The target was the CdiI immunity protein domain-containing protein from Enterobacterales.

Target sequence: MFIVYLWDKVVGESITALEDFPGNESFLIRDDRCRYPLLSELSNCDMEIFSDEQLGELREEISNLMRYELSGQDVQDYLLSVIALIDQADSDSKSILFSPF

Starting nanobody, numbered sequentially along the chain: QVQLQESGGGLVQAGGSLRLSCAKSGRFLRFLVMGWFRQAPGKEREFVAAINLNGDRTNYADSVKGRFTILRDKGMNTAYLQMNSLEPEDTAVYYCAANLSGSFKPEFFAFWGQGTQVTVSS

Co-folded model of the target and the binder:
């Protein structure tokens, strides 16, 4: 399971995290590097952090995931919350951290 | 999309009381600060009150201190504004607001409700 944090990379601490969604790795990890260059970097072995201009790209990848790949209300609601966290990170000049730990 | 929903607005006579409620409608978010703002016709939106996640820190605008109380249901992401000793000058649209940053500064509130009208008649 990935935990998705609003992250302060200057201090090296989490500000908050989304509520848990067990099994979210099954739809967050993508193997299409052309369509999902950022989400395809996710793995069950490492944390990934996205900052600055990557936040707009990540937001678009999540939106495309919702539009074209995935259905189900729980998954859609979760992905909407990921987008809200990305928008907060962009507004506050913070980061998004995906942690499999 | 709307992450917050206000209720409890209405018409009340001066000296009366109202209780506003704000509930999280979005799933999976953990708001660190919830608060209330208001906007009277022809005026800029102003801060009223805010409360942190644990409920142990609050902040109030000077114009409402002693009359308004902000409360938060710790388990439910629900905030309340108890408004007592209402004056005609309290007439406004009241907005619930929240943030994920933990700041009490007005500019850090990024999540907003649609607003509920409070009208205080003399």
């Amino acid at each position: 399971m990935f935990i998705v944090y609003l992250w302060d990379k200057v201090v090296g601490e989490s500000i908050t995290a989304l509520e848990d969604f067990p099994g979210n790795e099954s739809f967050l990890i993508r193997d299409d590097r052309c369509r999902y260059p950022l989400l395809s970097e996710l793995s069950n072995c490492d944390m990934e952090i996205f900052s600055d201009e990557q936040l707009g790209e990540l937001r678009e990848e999540i939106s495309n995931l919702m539009r074209y790949e995935l259905s189900g209300q729980d998954v859609q609601d979760y992905l909407l919350s990921v987008i809200a966290l990305i928008d907060q990170a962009d507004s506050d000049s913070k980061s998004i951290l995906f942690s499999p730990f | 999309q709307v992450q917050l929903q206000e209720s409890g607005g209405g018409l009340v006579q001066a000296g009366g009381s109202l209780r506003l409620s704000c509930a999280k409608s979005g799933r999976f978010l953990r708001f660190l600060v919830m608060g209330w703002f208001r906007q009277a016709p022809g005026k800029e939106r102003e801060f009223v009150a805010a409360i942190n996640l644990n409920g142990d820190r609050t902040n109030y605008a000077d114009s409402v201190k002693g009359r308004f109380t902000i409360l938060r249901d710790k388990g439910m992401n629900t905030a309340y504004l108890q408004m007592n000793s209402l004056e005609p000058e309290d007439t406004a649209v009241y907005y619930c607001a929240a943030n994920l940053s933990g700041s009490f500064k007005p500019e850090f509130f990024a999540f907003w409700g649609q607003g509920t009208q409070v009208t205080v008649s003399s």

All structures and binding outcomes described here were computed predictions, not measurements.

The first candidate made the swaps F28->K + A110->G in the starting nanobody, which served as the initial reference. In CDR1, F28 lay against target E19, F21, D77 and Y78 and shared a backbone hydrogen bond with E19, while A110 in CDR3 only grazed target Q88. The result was expected to be a weaker binder and was dropped. It had no reliable placement on the target, possibly because a charged, flexible lysine could not stand in for the ring, though glycine may also have loosened CDR3.

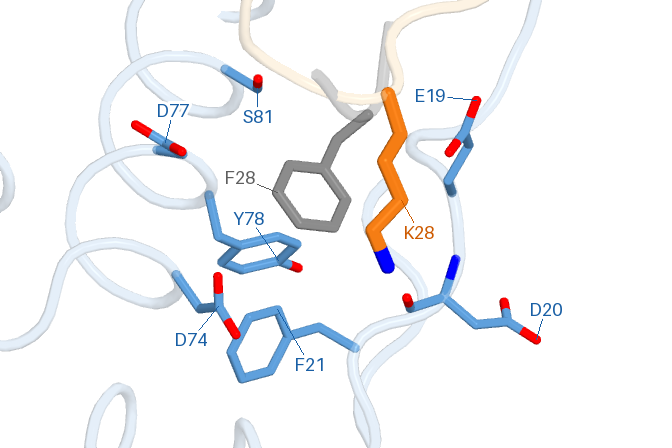
F28->K overlaid on the reference pose near target E19, F21, D77 and Y78, with the old side chain gray, the new one orange and target residues blue. Only one of the repeated predictions is pictured each time, with dashes for its possible hydrogen bonds; the description keeps to bonds found in a majority of the models.

Next came F28->L + L29->N, replacing the same ring and the neighboring leucine, which rested on target helix residues S81 and A84. Binding was predicted to be weaker than for the reference, and the nanobody's position was uncertain. Leucine lacks the broad face of a ring and asparagine puts a polar group into a nonpolar contact, so either could have been responsible.

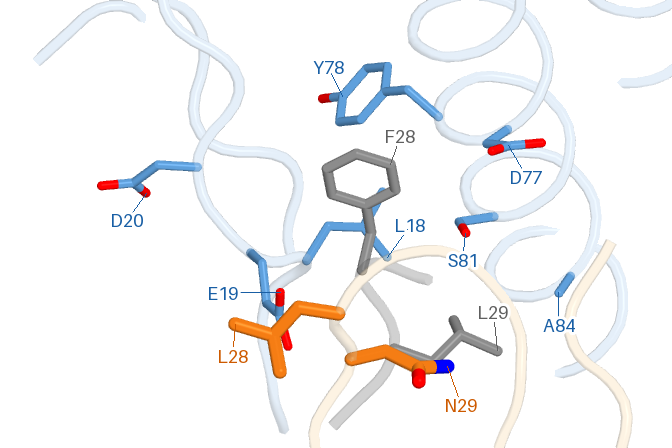
F28->L + L29->N overlaid on the reference pose, with target E19, Y78, S81 and A84.

F28->Y + S101->V added a hydroxyl to that ring and replaced a CDR3 serine that brushed target I15 and D92. This candidate was expected to be a stronger binder and became the reference. Y28 kept the phenylalanine's contacts and added a hydrogen bond to target D74, while V101 settled against target I15 and Q88. Binder R30 took over from binder K24 in forming a salt bridge with target E19, and binder R27 lost its hold on target D77. The extra hydrogen bond and the fuller CDR3 packing were both plausible contributors.

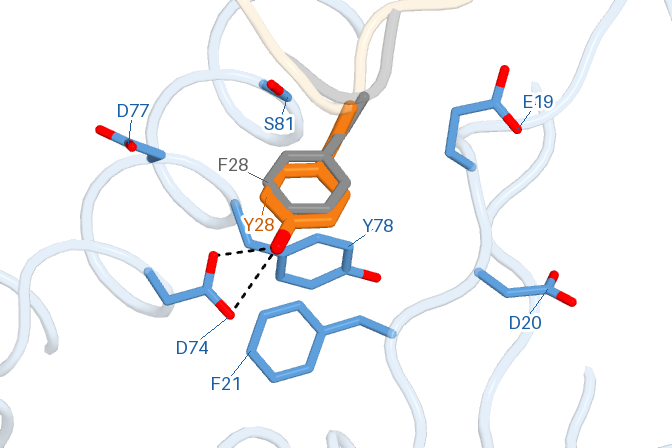
F28->Y among target E19, F21, D74, D77 and Y78.

Y28->Q + L32->P changed the new tyrosine and a CDR1 leucine in light contact with target I15 and T16. The prediction was for a much weaker binder, with no dependable bound arrangement. Glutamine can form hydrogen bonds but probably could not reproduce the ring's packing, and proline may have distorted the loop.

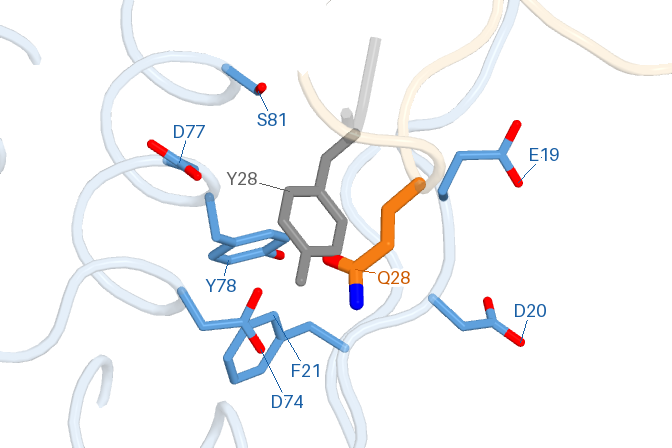
Y28->Q overlaid on the reference pose beside target E19, F21, D74 and Y78.

In R27->K + Y28->V, the swaps fell on the CDR1 arginine paired with target D74 and on the adjacent tyrosine. This too was expected to bind far more weakly, and no clear complex emerged. Lysine preserved the positive charge, so trading a large ring for a short, branched valine looked the likelier cause, although the two effects were not separated.

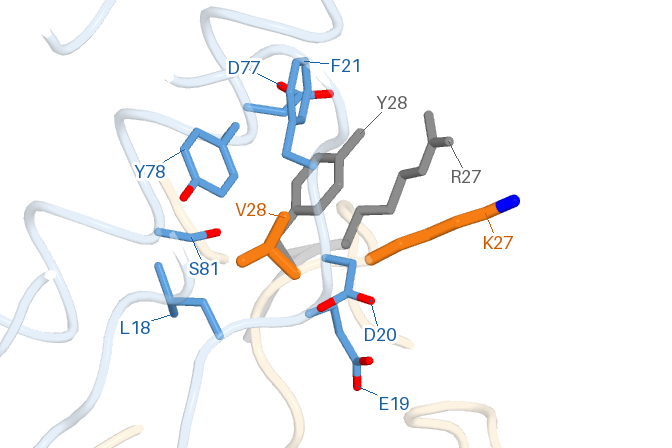
R27->K + Y28->V overlaid on the reference pose near target E19, F21, D77 and Y78.

R30->L + L100->V replaced the CDR1 arginine bridging to target E19 and the CDR3 leucine lying against target Q88. A much weaker binder was predicted, and its contacts could not be trusted. Valine is shorter than leucine and may have failed to reach the target helix, but the share due to position 30 was unknown.

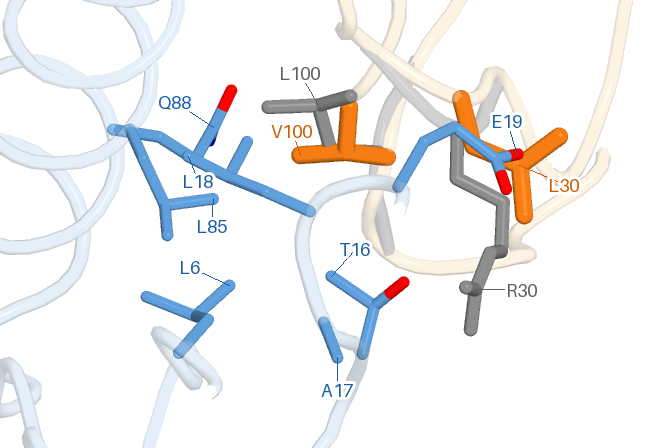
R30->L + L100->V overlaid on the reference pose, with target T16, E19, L85 and Q88.

L29->Y + L100->Q altered two leucines facing the same target helix, the first at S81 and A84 and the second at Q88. The candidate was expected to be a far weaker binder and found no convincing position. Tyrosine may have been too bulky for so close an approach, or glutamine too polar to replace leucine's packing.

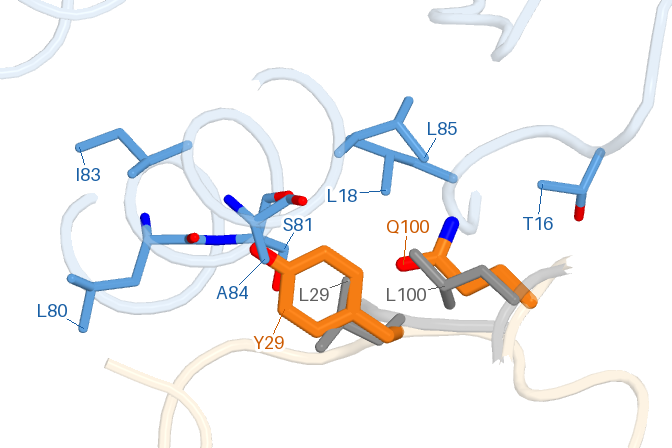
L29->Y + L100->Q overlaid on the reference pose beside target S81, A84 and L85.

R30->N + L32->V shortened two CDR1 side chains, the partner of target E19 and the leucine skimming target I15 and T16. Predicted binding fell sharply, so the reference stood. Without a reliable complex, the contacts did not explain the size of the loss, though a change in loop shape was one possibility.

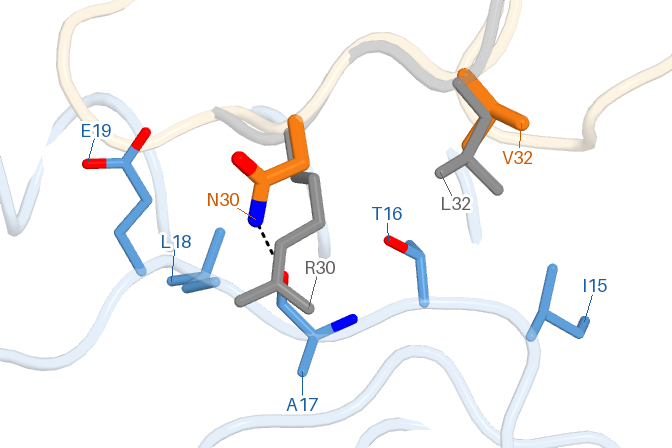
R30->N + L32->V next to the target stretch from I15 to E19.

K105->R + A110->L lay entirely in CDR3, where K105 had no consistent target contact and A110 only just reached target Q88. Expected to be a stronger binder, this candidate became the reference. L110 spread across target D87, Q88 and S91, while R105 still had no steady partner. Binder L100 gained a backbone hydrogen bond to target Q88, and binder R30 and V101 gained packing against target E19 and D92 respectively, although binder L29 slipped off target A84. The larger side chain at 110 probably covered helix surface that alanine had left open, but it was not tested alone.

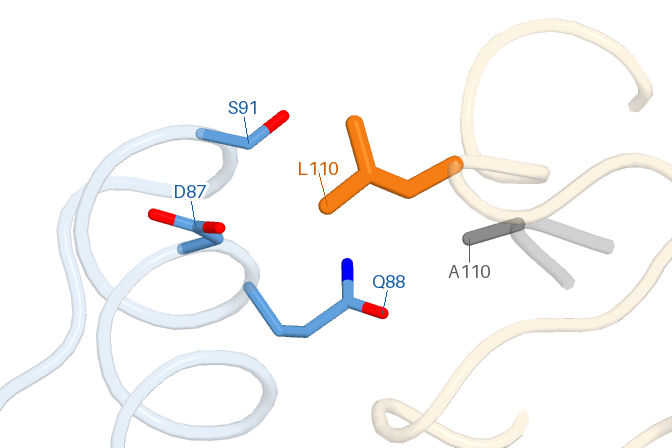
A110->L beside target D87, Q88 and S91.

Y28->D + V101->L replaced the ring lying among target E19, F21, D77 and Y78 and the valine against target Q88 and D92. The outcome was a much weaker expected binder that could not be placed with confidence. Aspartate removed the ring and brought a negative charge to an already acidic patch, which made it the main suspect, though the longer leucine may have added to the cost.

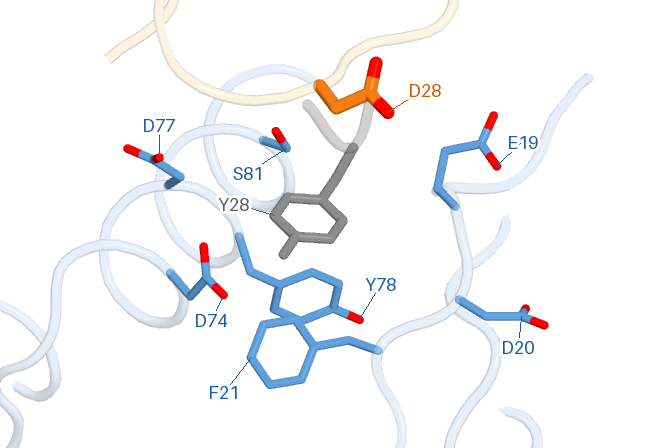
Y28->D overlaid on the reference pose among target E19, D20, D74, D77 and Y78.

N99->Y + L110->I changed a CDR3 asparagine at the edge of target Q88 and the leucine covering target D87, Q88 and S91. Far weaker binding was predicted, again with no trustworthy complex. A large ring at 99 could have reshaped the loop, and isoleucine, which branches closer to the backbone than leucine, may have fitted the helix less well.

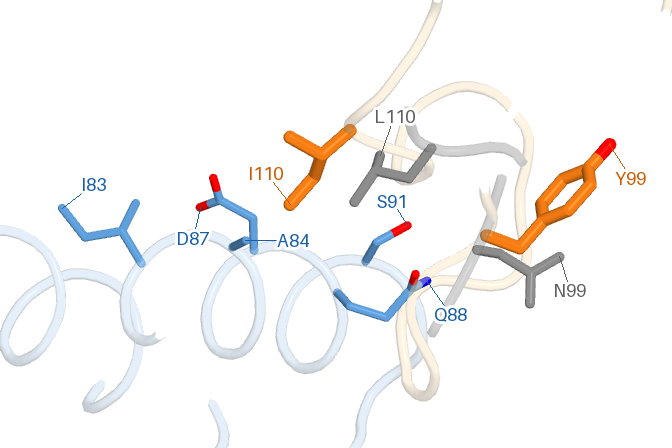
N99->Y + L110->I overlaid on the reference pose near target A84, D87, Q88 and S91.

L32->E + F108->S made two hydrophobic positions polar. L32 by then rested on target T16, and F108 in CDR3 lay against target D92. This candidate was expected to be a stronger binder, and both swaps were carried forward. E32 kept the contact with target T16 and added a hydrogen bond to it, while S108 formed a hydrogen bond to target D92 and a backbone hydrogen bond to target Q88. Binder L29 and L100 also closed onto target A84, and binder V101 reached target L6. These polar target residues seemed to suit hydrogen-bonding partners, although neither swap could be credited separately.

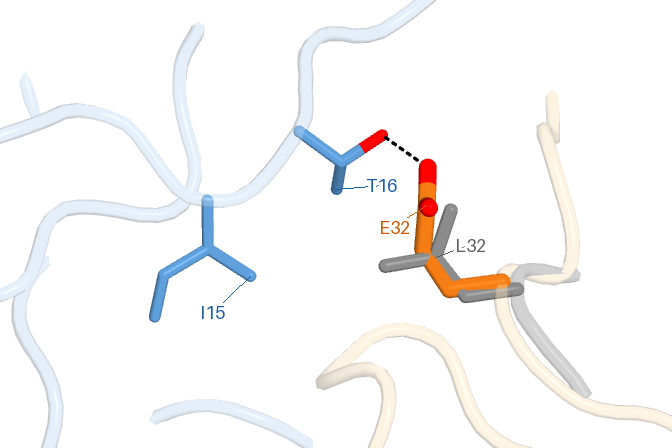
L32->E beside target I15 and T16.

R30->W + V101->L enlarged two side chains. R30 had both packing and a salt bridge with target E19, and V101 sat among target L6, Q88, D92 and K94. A weaker binder than the reference was expected. W30 made only a hydrogen bond to target E19, and L101 lost target L6 while keeping its other neighbors. Binder L29 and L100 came away from target A84, and a salt bridge that binder R105 had by then formed with target D92 disappeared. The added bulk may have nudged both loops out of place.

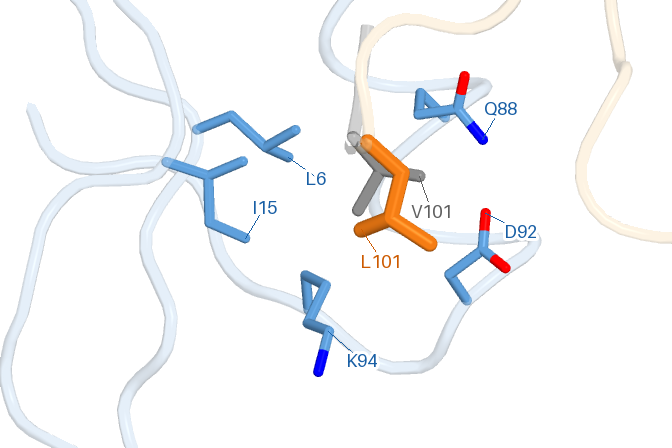
V101->L among target L6, I15, Q88, D92 and K94.

R30->T + V101->P revisited the same two positions and their contacts. This time the candidate was expected to be a far weaker binder. T30 hydrogen-bonded to target E19, but P101 retained only target Q88. Binder E32 also lost target T16, and binder L100 lost target A84. Proline's constrained backbone plausibly pulled CDR3 out of its fit, though threonine may have contributed.

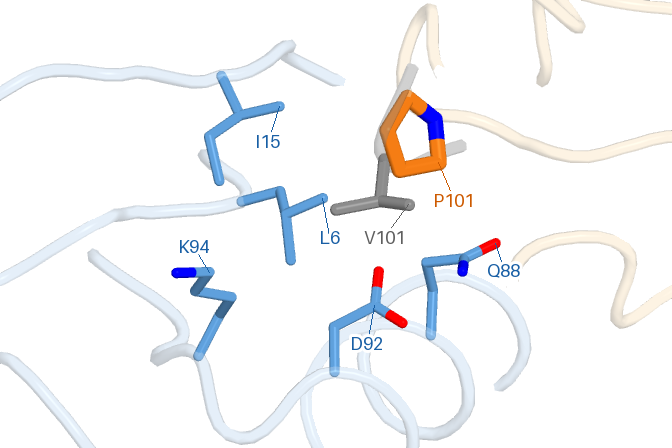
V101->P with target L6, I15, Q88, D92 and K94.

R30->I + V33->A replaced the arginine paired with target E19 and a CDR1 valine with no lasting target contact. The prediction was for a stronger binder, making this the new reference. I30 leaned on target E19 without a salt bridge, and A33 stayed out of contact. Binder R27 regained a backbone hydrogen bond to target S81, while binder Y28 stopped packing against target E19 but kept their backbone bond. The charge at 30 was evidently dispensable here. The contacts did not clearly explain the gain, which may have come from how CDR1 settled.

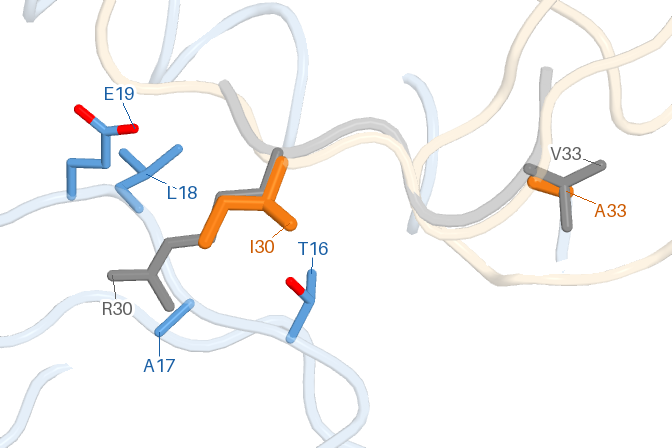
R30->I + V33->A near target T16, A17, L18 and E19.

R27->D + L100->T changed the arginine holding target D74 and S81 and the leucine set against target A84, L85 and Q88. The candidate was expected to be a much weaker binder, with no credible placement, and was discarded. Aspartate was probably repelled by target D74, and the smaller, more polar threonine was unlikely to match leucine's packing.

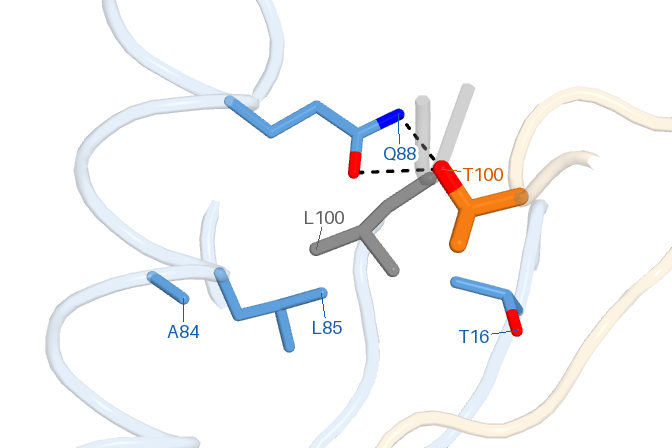
L100->T overlaid on the reference pose beside target T16, A84, L85 and Q88.

The best design overall was therefore the one reached with R30->I + V33->A. Relative to the start it carried F28->Y + R30->I + L32->E + V33->A + S101->V + K105->R + F108->S + A110->L. It was expected to be a far stronger binder than the starting nanobody, and its interface was modelled with confidence.

Final sequence: QVQLQESGGGLVQAGGSLRLSCAKSGRYLIFEAMGWFRQAPGKEREFVAAINLNGDRTNYADSVKGRFTILRDKGMNTAYLQMNSLEPEDTAVYYCAANLVGSFRPESFLFWGQGTQVTVSS

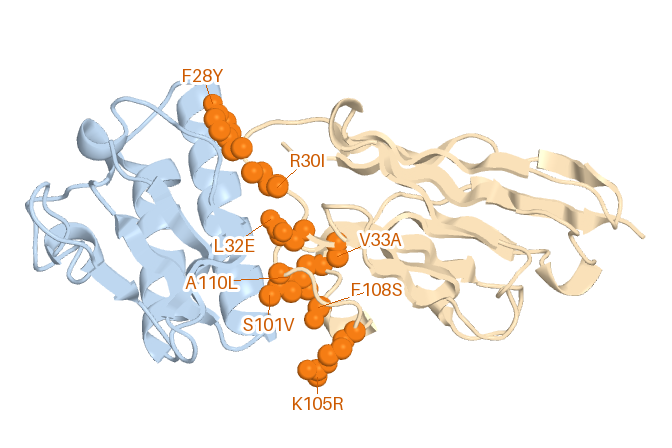
The whole final complex, with the target pale blue, the binder pale orange and side chains that differ from the start as orange spheres.

In CDR1, the predictions favored an aromatic ring at binder position 28, against target F21, D77 and Y78, with its backbone bonded to target E19. Around it they favored arginine at 27 for target D74 and leucine at 29 for target S81 and A84. Glutamate at 32 suited target T16, and isoleucine at 30 served against target E19, at least alongside alanine at 33. In CDR3, they favored closely sized aliphatic side chains around target Q88, namely leucine at 100, valine at 101 and leucine at 110. A small hydrogen-bonding residue at 108 faced target D92, and the unchanged binder F111 rested on target A84.

The predictions disfavored candidates that removed the ring at 28, placed aspartate beside the target's acidic D74 and D77, put proline in either loop, or changed the size, branching or polarity of those aliphatic residues at 29, 100, 101 and 110. Because every candidate carried two swaps, each of these single-position preferences remained an inference.